Client: A phenylalanine sits at the heart of this site, on a bacterial glycosyl transferase family 28 C-terminal domain-containing protein, and a 63-residue minibinder lays a helix across it.

The target is: MAQSGALLPWRNLRGPVGLSTFVSVGNATQPFQRLLDGVASIASRLPQPVVVQYGCGRFDVPGCQALRLLPMAEFERLVATSELLILHAGAGSVIHALRAGKVPVVMPRRAKFKELVDDHQFEFAEALSQAGRVVVVHEAARMWEAIRCALSLQRKVRGDMRAPELLRLVGDRLKHYAESVR

The starting binder is: MSERFIEALKAFLESLSEDEAFVVEEFLKYAPKQLDKMEEYYEEHIGESDPVDTILYVLHNYF

Structure prediction before any mutation:
Amino acid sequence: MAQSGALLPWRNLRGPVGLSTFVSVGNATQPFQRLLDGVASIASRLPQPVVVQYGCGRFDVPGCQALRLLPMAEFERLVATSELLILHAGAGSVIHALRAGKVPVVMPRRAKFKELVDDHQFEFAEALSQAGRVVVVHEAARMWEAIRCALSLQRKVRGDMRAPELLRLVGDRLKHYAESVR
Amino acid sequence: MSERFIEALKAFLESLSEDEAFVVEEFLKYAPKQLDKMEEYYEEHIGESDPVDTILYVLHNYF
């Protein structure tokens, strides 16, 4: 049952709130309307309250709190306090979600839709999905299915920590990239 | 590529959990040109916060 008339300012969502939803398109200057329209189409089914950071797109759905941009500290707070995360597939956004123990639903921005200048989010998101760190959605019509999957995985995430070897491998690759780019 | 940027990146990686470091690894694997852009953005924000927070802000705001 939707409680659109009970939506409070985002700051009043502090503390343990049952299920709640935070959506973010990131800070790119290109609109990500495809994600926003997907969220709008299922907004009444989302865990309430729903907060949407819409960037350069448009989002005006009764019952949802819509914000154009957020300071990073407020983004971090919403990620920490919201059970469901629906995000663009940005590396920074995913890092924040993982720090908060969440498995986000991510939609990669695509160059063919003029959502970003290249398709790096697509390839990045696919790799993370295969490792069980995110749930990728490519089409708005599949968003609800992705949500159910992400919440299920999120309940299990505590047992899926990588070994210290991964940190060593990442460090070695950064050293290699820095040397080869010079 | 500046030594201070490389040192900031190393410090940032050392601050990450294993799962978070995996995200950075995958990001860099599929977006090698992003390292040059990260340096450019990092240099624009020198002095605004410590180096590790600056790297996180760059990833948050631009990627």
């Amino acid at each position: 049952m939707a409680q659109s008339g009970a939506l409070l300012p985002w700051r009043n969502l502090r503390g343990p709130v049952g299920l709640s939803t935070f959506v973010s398109v990131g800070n790119a200057t290109q609109p990500f309307q495809r994600l926003l329209d997907g969220v709008a189409s299922i907004a009444s089914r989302l865990p309430q309250p729903v907060v949407v950071q819409y960037g350069c797109g448009r989002f005006d759905v009764p019952g949802c709190q819509a914000l154009r941009l957020l300071p990073m500290a407020e983004f971090e707070r919403l990620v920490a306090t919201s059970e469901l995360l629906i995000l663009h597939a940005g590396a920074g956004s995913v890092i924040h979600a993982l720090r908060a123990g969440k498995v986000p639903v991510v939609m990669p921005r695509r160059a063919k839709f003029k959502e970003l200048v290249d398709d790096h989010q697509f390839e990045f998101a696919e790799a993370l999905s295969q490792a069980g760190r995110v749930v990728v959605v490519h089409e708005a019509a599949r968003m609800w299915e992705a949500i159910r999957c992400a919440l299920s995985l999120q309940r299990k995430v505590r047992g899926d920590m990588r070994a210290p070897e991964l940190l060593r491998l990442v460090g070695d690759r950064l050293k290699h990239y820095a040397e080869s780019v010079r | 590529m500046s030594e201070r940027f490389i040192e900031a990146l190393k410090a940032f990686l050392e601050s990450l959990s294993e799962d978070e470091a995996f995200v950075v690894e995958e990001f860099l694997k599929y977006a090698p040109k992003q390292l040059d852009k990260m340096e450019e953005y990092y240099e624009e924000h020198i002095g605004e916060s410590d180096p590790v927070d600056t790297i996180l802000y760059v990833l948050h705001n631009y990627f």

Consultant: That is target Phe124, under the binder's second helix. The fourth helix meets another patch, around target Met72 and His96. Every structure and outcome here is a model's prediction, plausible but unconfirmed by experiment. Each variant is compared with the working design, the best so far.

Client: What does Tyr30→Phe do? Binder Tyr30, on the second helix, rests against target Glu123, Phe124 and Ala127.

Consultant: Predicted binding is about unchanged, so the starting design stays. Phe30 keeps only the Glu123 contact, which suggests that the hydroxyl and the other contacts bring little net benefit.

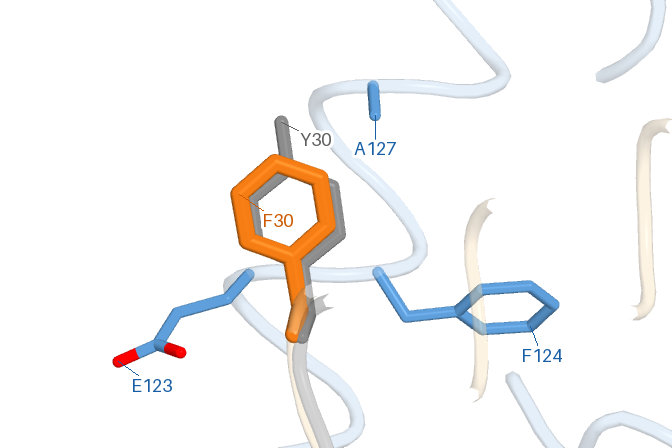
Tyr30→Phe beside target Glu123, Phe124 and Ala127, with the old side chain gray, the new one orange and target residues blue. These views use one predicted model apiece and draw its polar contacts as dashes; the discussion ignores those that don't recur across predictions.

Client: And His60→Tyr, on the fourth helix? The histidine touches target Met72 and Phe75 and hydrogen-bonds to His96.

Consultant: The modelled interaction holds about level, and the change is not kept. Tyr60 retains Met72 and Phe75, trading His96 for hydrogen bonds with target Asn27 and the Leu70 backbone. Binder Phe63 loses its backbone bond to target Ala91, so gains and losses may cancel.

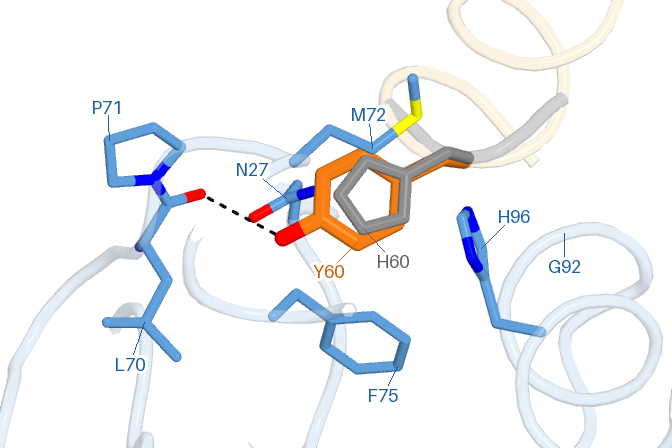
His60→Tyr among target Asn27, Leu70, Met72, Phe75 and His96, with the old binder overlaid on the new pose.

Client: Binder Glu25, on the second helix, forms a salt bridge with target Arg173. What about Glu25→Phe?

Consultant: Predicted binding is much the same, and Glu25 stays. The ring finds no steady partner, so the salt bridge appears dispensable.

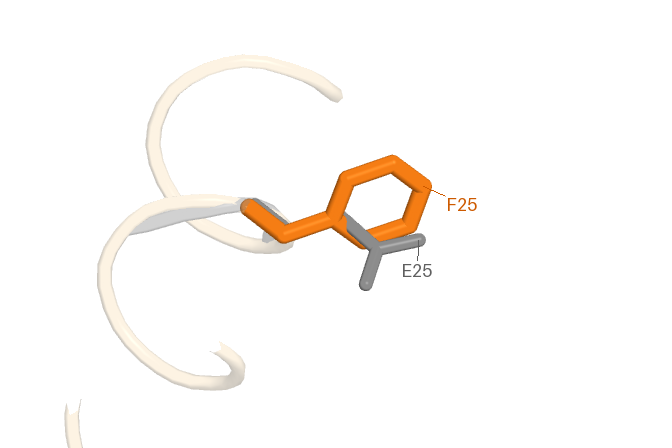
Glu25→Phe, with the old binder overlaid on the new pose and no target residue near enough to draw.

Client: On the same helix, Ala21 just grazes target Val170. How does Ala21→Phe fare?

Consultant: It makes no real difference to predicted binding and is set aside. Phe21 forms no lasting target contact, so its extra hydrophobic surface probably goes unused.

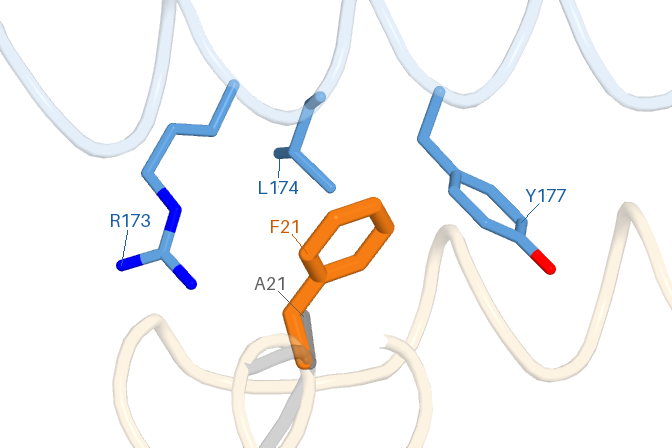
Ala21→Phe near target Arg173, Leu174 and Tyr177, with the old binder overlaid on the new pose.

Client: What about Lys29→Leu? That second-helix lysine brushes target Arg173 and Tyr177.

Consultant: The modelled interaction gets weaker. Leu29 only skims Arg173, while binder Gln34 gains a hydrogen bond to target Asp118 and binder Phe22 leaves target Arg133. These contacts offer no clear explanation.

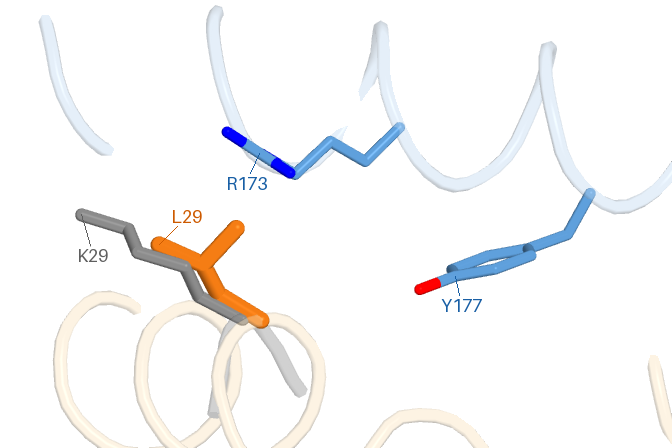
Lys29→Leu beside target Arg173 and Tyr177.

Client: And Tyr30→Ser, removing the ring that lies against target Glu123, Phe124 and Ala127?

Consultant: Predicted binding is improved, and this becomes the working design. Ser30 sits against target His120 and Phe124, while binder Glu25 exchanges its Arg173 salt bridge for contact with target Leu166. Since phenylalanine was neutral here, the gain may come from shedding bulk and letting the helix settle differently.

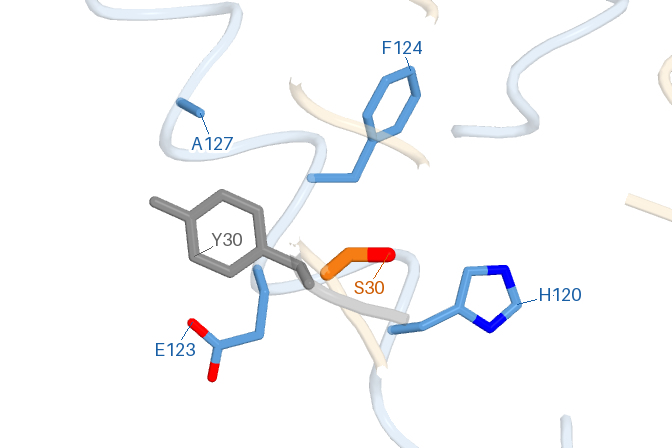
Tyr30→Ser beside target His120, Glu123, Phe124 and Ala127.

Client: With Ser30 in place, what does Phe22→Asn do? This second-helix ring contacts target Leu128, Ala131 and Met161.

Consultant: It reduces predicted binding. Asn22 has no steady hold on the target. A small polar amide is probably a poor substitute for a ring covering that nonpolar patch.

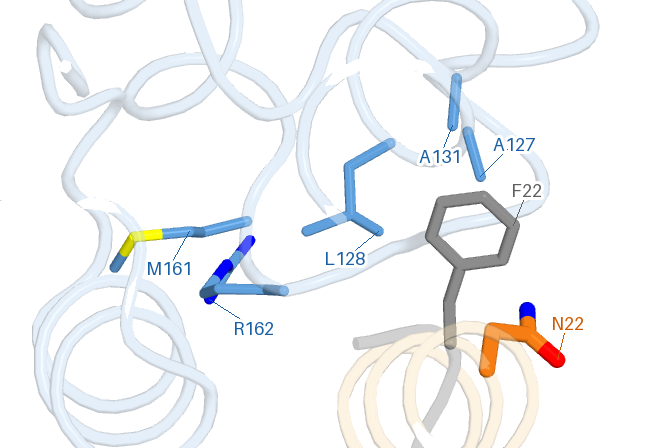
Phe22→Asn near target Leu128, Ala131 and Met161.

Client: How does Glu25→Phe fare now that the glutamate lies against target Leu166?

Consultant: Predicted binding is essentially unchanged, so Glu25 remains. Phe25 reaches target Val170 instead, apparently swapping one modest contact for another.

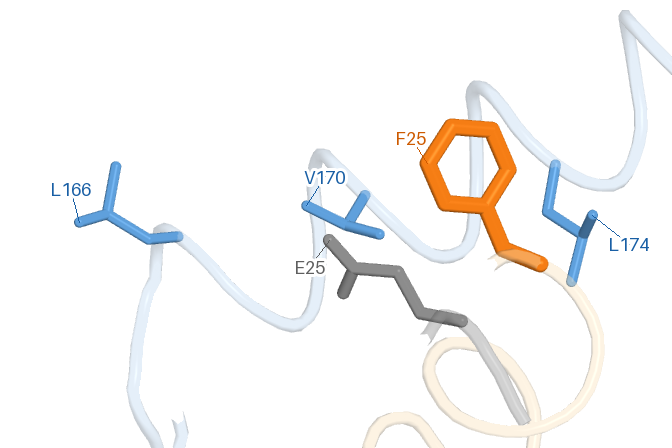
Glu25→Phe near target Leu166, Val170 and Leu174.

Client: What about His60→Met? The histidine still touches target Met72 and Phe75 and bonds to His96.

Consultant: The modelled interaction gets much weaker. Met60 touches target Met72, Phe75 and Gly92 but loses His96, and binder Tyr57 comes off Met72. Tyrosine also gave up His96, without this penalty, so the position may need a ring or a side-chain hydrogen bond of some kind.

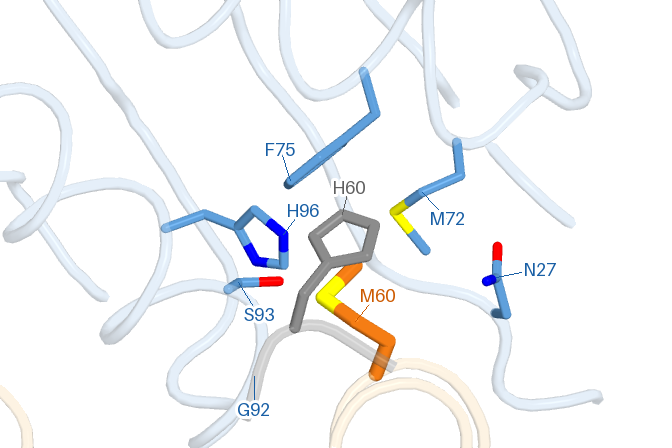
His60→Met among target Met72, Phe75, Gly92 and His96.

Client: On the third helix, Gln34 lightly touches target His120. What happens with Gln34→Arg?

Consultant: Predicted binding is reduced. Arg34 makes fuller contact with His120, but binder Ser30 loses both His120 and Phe124 of the target. The longer side chain may displace a more useful arrangement.

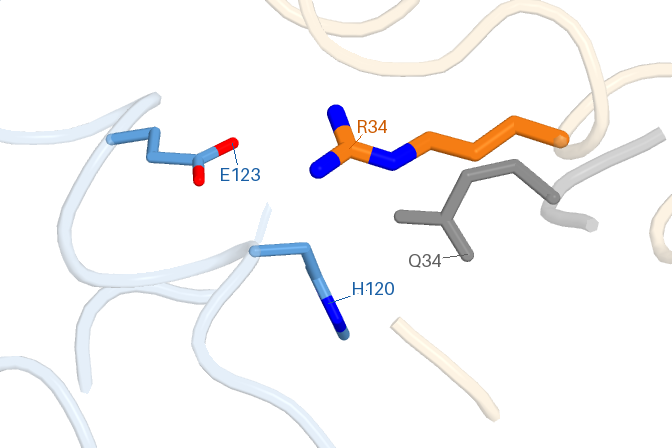
Gln34→Arg beside target His120 and Glu123.

Client: And Val23→Met? This second-helix valine nestles among target Val94, Ile95, Phe124 and Leu128.

Consultant: Predicted binding drops sharply. Met23 keeps those neighbors and adds target Leu98, yet binder Glu25 and Ser30 lose target Leu166 and His120, respectively. The pocket probably cannot take a longer side chain without disturbing the helix.

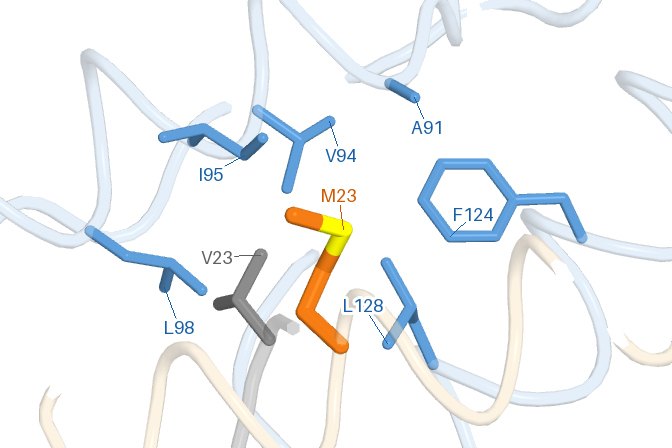
Val23→Met among target Val94, Ile95, Leu98, Phe124 and Leu128.

Client: Binder Glu20, early in that helix, forms a salt bridge with target Arg99. What does Glu20→Tyr do?

Consultant: It greatly weakens the modelled interaction. Tyr20 lies against target Leu98 and Arg99 and hydrogen-bonds to the Leu98 backbone. The salt bridge is gone, however, as is the one between binder Asp19 and target Arg133. Charge pairing seems worth more here than the new contacts.

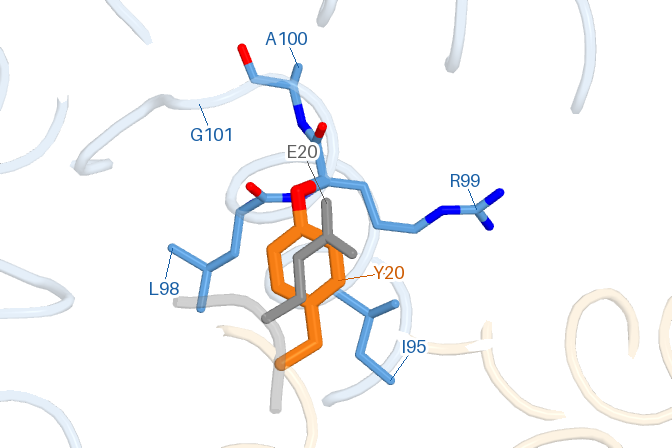
Glu20→Tyr beside target Ile95, Leu98 and Arg99.

Client: What about Phe27→Trp? Binder Phe27, also on the second helix, meets target Ala91, His120 and Phe124.

Consultant: Predicted binding is reduced. Trp27 keeps Ala91 and Phe124 but loses His120, and binder Leu35 parts from target Tyr177. The larger ring likely fits this space less well.

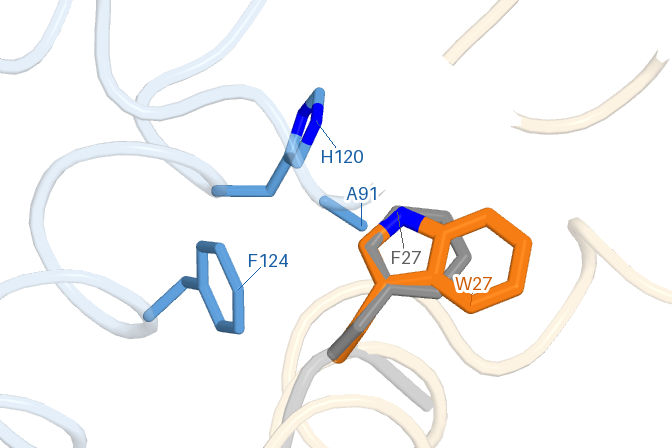
Phe27→Trp beside target Ala91, His120 and Phe124.

Client: And Val23→Ile, where the valine contacts target Val94, Ile95, Phe124 and Leu128?

Consultant: The modelled interaction becomes far weaker. The binder shifts, Ile23 trades Ile95 for target Leu98, and binder Ser30 loses target His120 and Phe124. Together with the methionine result, this suggests a tight size limit, with even one extra carbon too much.

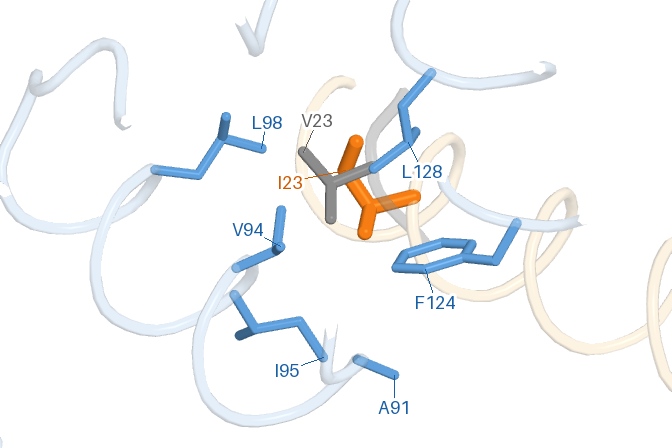
Val23→Ile among target Val94, Ile95, Leu98, Phe124 and Leu128.

Client: The binder's terminal Phe63 skims target His88, Gly90, Ala91, His120 and Gln121. How does Phe63→Leu do?

Consultant: Predicted binding stays about where it was, and Phe63 is retained. Leu63 only grazes His120, the binder repositions, and its His60 loses the hydrogen bond to target His96. Neither that bond nor the terminal ring looks essential.

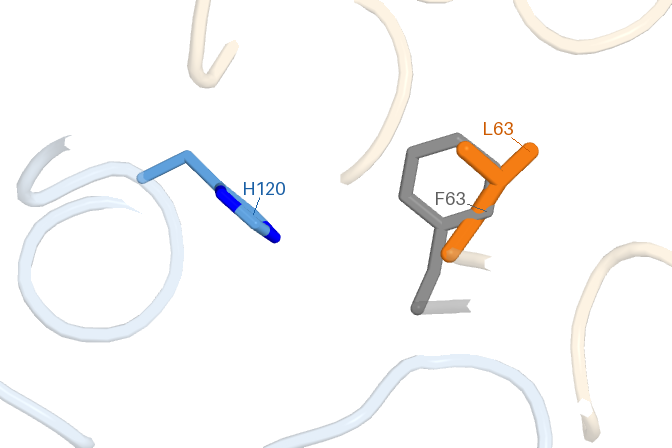
Phe63→Leu beside target His120.

Client: What about Leu16→Met, in the loop before the second helix? The leucine makes glancing contact with target Arg99.

Consultant: The modelled interaction weakens. Met16 has no stable target partner, and binder Val23 and Ser30 lose target Leu128 and His120, respectively, while gaining other neighbors. The effect may be indirect, through how the loop positions the helix.

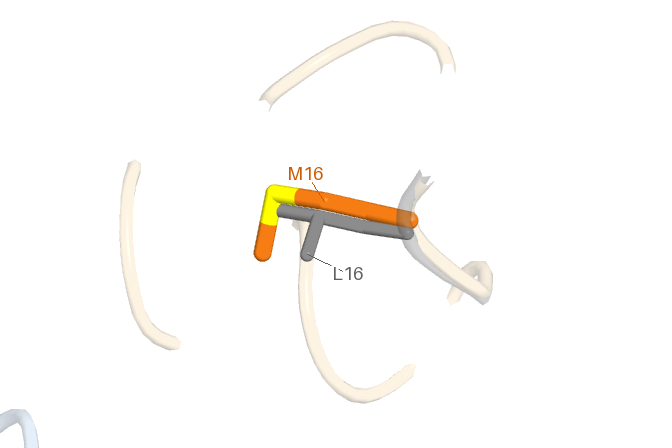
Leu16→Met, with the old binder overlaid on the new pose and no target residue near enough to draw.

Client: Binder Leu35, on the third helix, leans on target Tyr177. What does Leu35→Phe do?

Consultant: It lowers predicted binding. Phe35 makes no steady target contact, and the binder moves, its Ser30 leaving target His120. The rigid ring may not fit where leucine does.

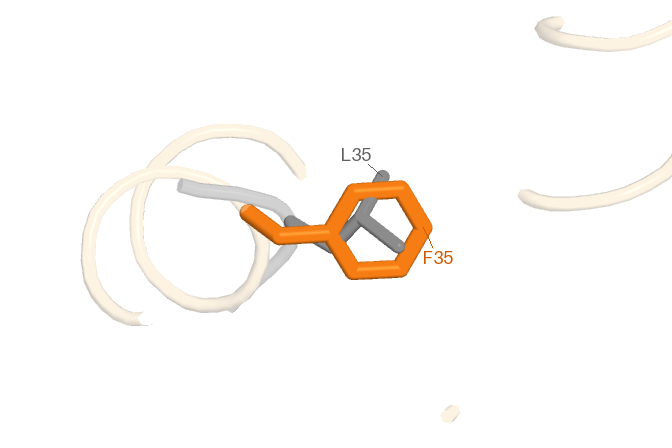
Leu35→Phe, with the old binder overlaid on the new pose and no target residue close enough to show.

Client: And His60→Tyr with Ser30 present? The histidine's partners are target Met72, Phe75 and, through a hydrogen bond, His96.

Consultant: The modelled interaction gets stronger, and the change joins the working design. Tyr60 keeps Met72 and Phe75 and hydrogen-bonds to the backbone of target Leu70. A ring with a polar tip plausibly suits this patch. The same change was neutral alongside Tyr30, so its value seems to depend on position 30, though the local contacts do not show why.

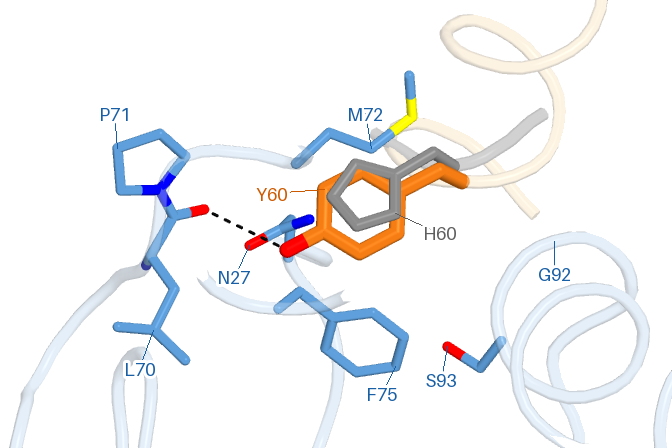
His60→Tyr among target Asn27, Leu70, Met72 and Phe75.

Client: Which design comes out best overall?

Consultant: The one carrying Tyr30→Ser + His60→Tyr. Its predicted binding is greatly improved over the start, and its interface is modelled with confidence.

Its sequence is: MSERFIEALKAFLESLSEDEAFVVEEFLKSAPKQLDKMEEYYEEHIGESDPVDTILYVLYNYF

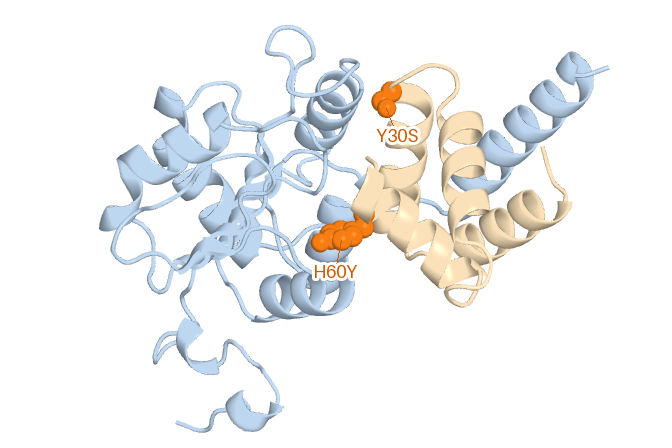
The whole final complex, with the target pale blue, the binder pale orange and binder Ser30 and Tyr60 as orange spheres.

Client: So what does this target want from a binder?

Consultant: The predictions favor a closely fitted hydrophobic face on the second helix. That means valine at 23 among target Val94, Ile95, Phe124 and Leu128, phenylalanine at 22 over target Leu128, Ala131 and Met161, and phenylalanine at 27 against target Ala91, His120 and Phe124. At 30, small serine does better than an aromatic ring.

They also favor an acidic residue at 20 for target Arg99, with binder Asp19 pairing with target Arg133 nearby. On the fourth helix, position 60 does best with a hydrogen-bonding ring against target Met72 and Phe75, preferably tyrosine once Ser30 is present.

The changes most worth avoiding, by these predictions, are a larger residue at 23, tyrosine in place of the charge at 20, and methionine at 60. Asparagine at 22 and tryptophan at 27 also cost predicted binding, as do the replacements tried for binder Leu16, Lys29, Gln34 and Leu35. Phenylalanine at 21 or 25 adds nothing evident, so fit appears to matter more here than added hydrophobic bulk.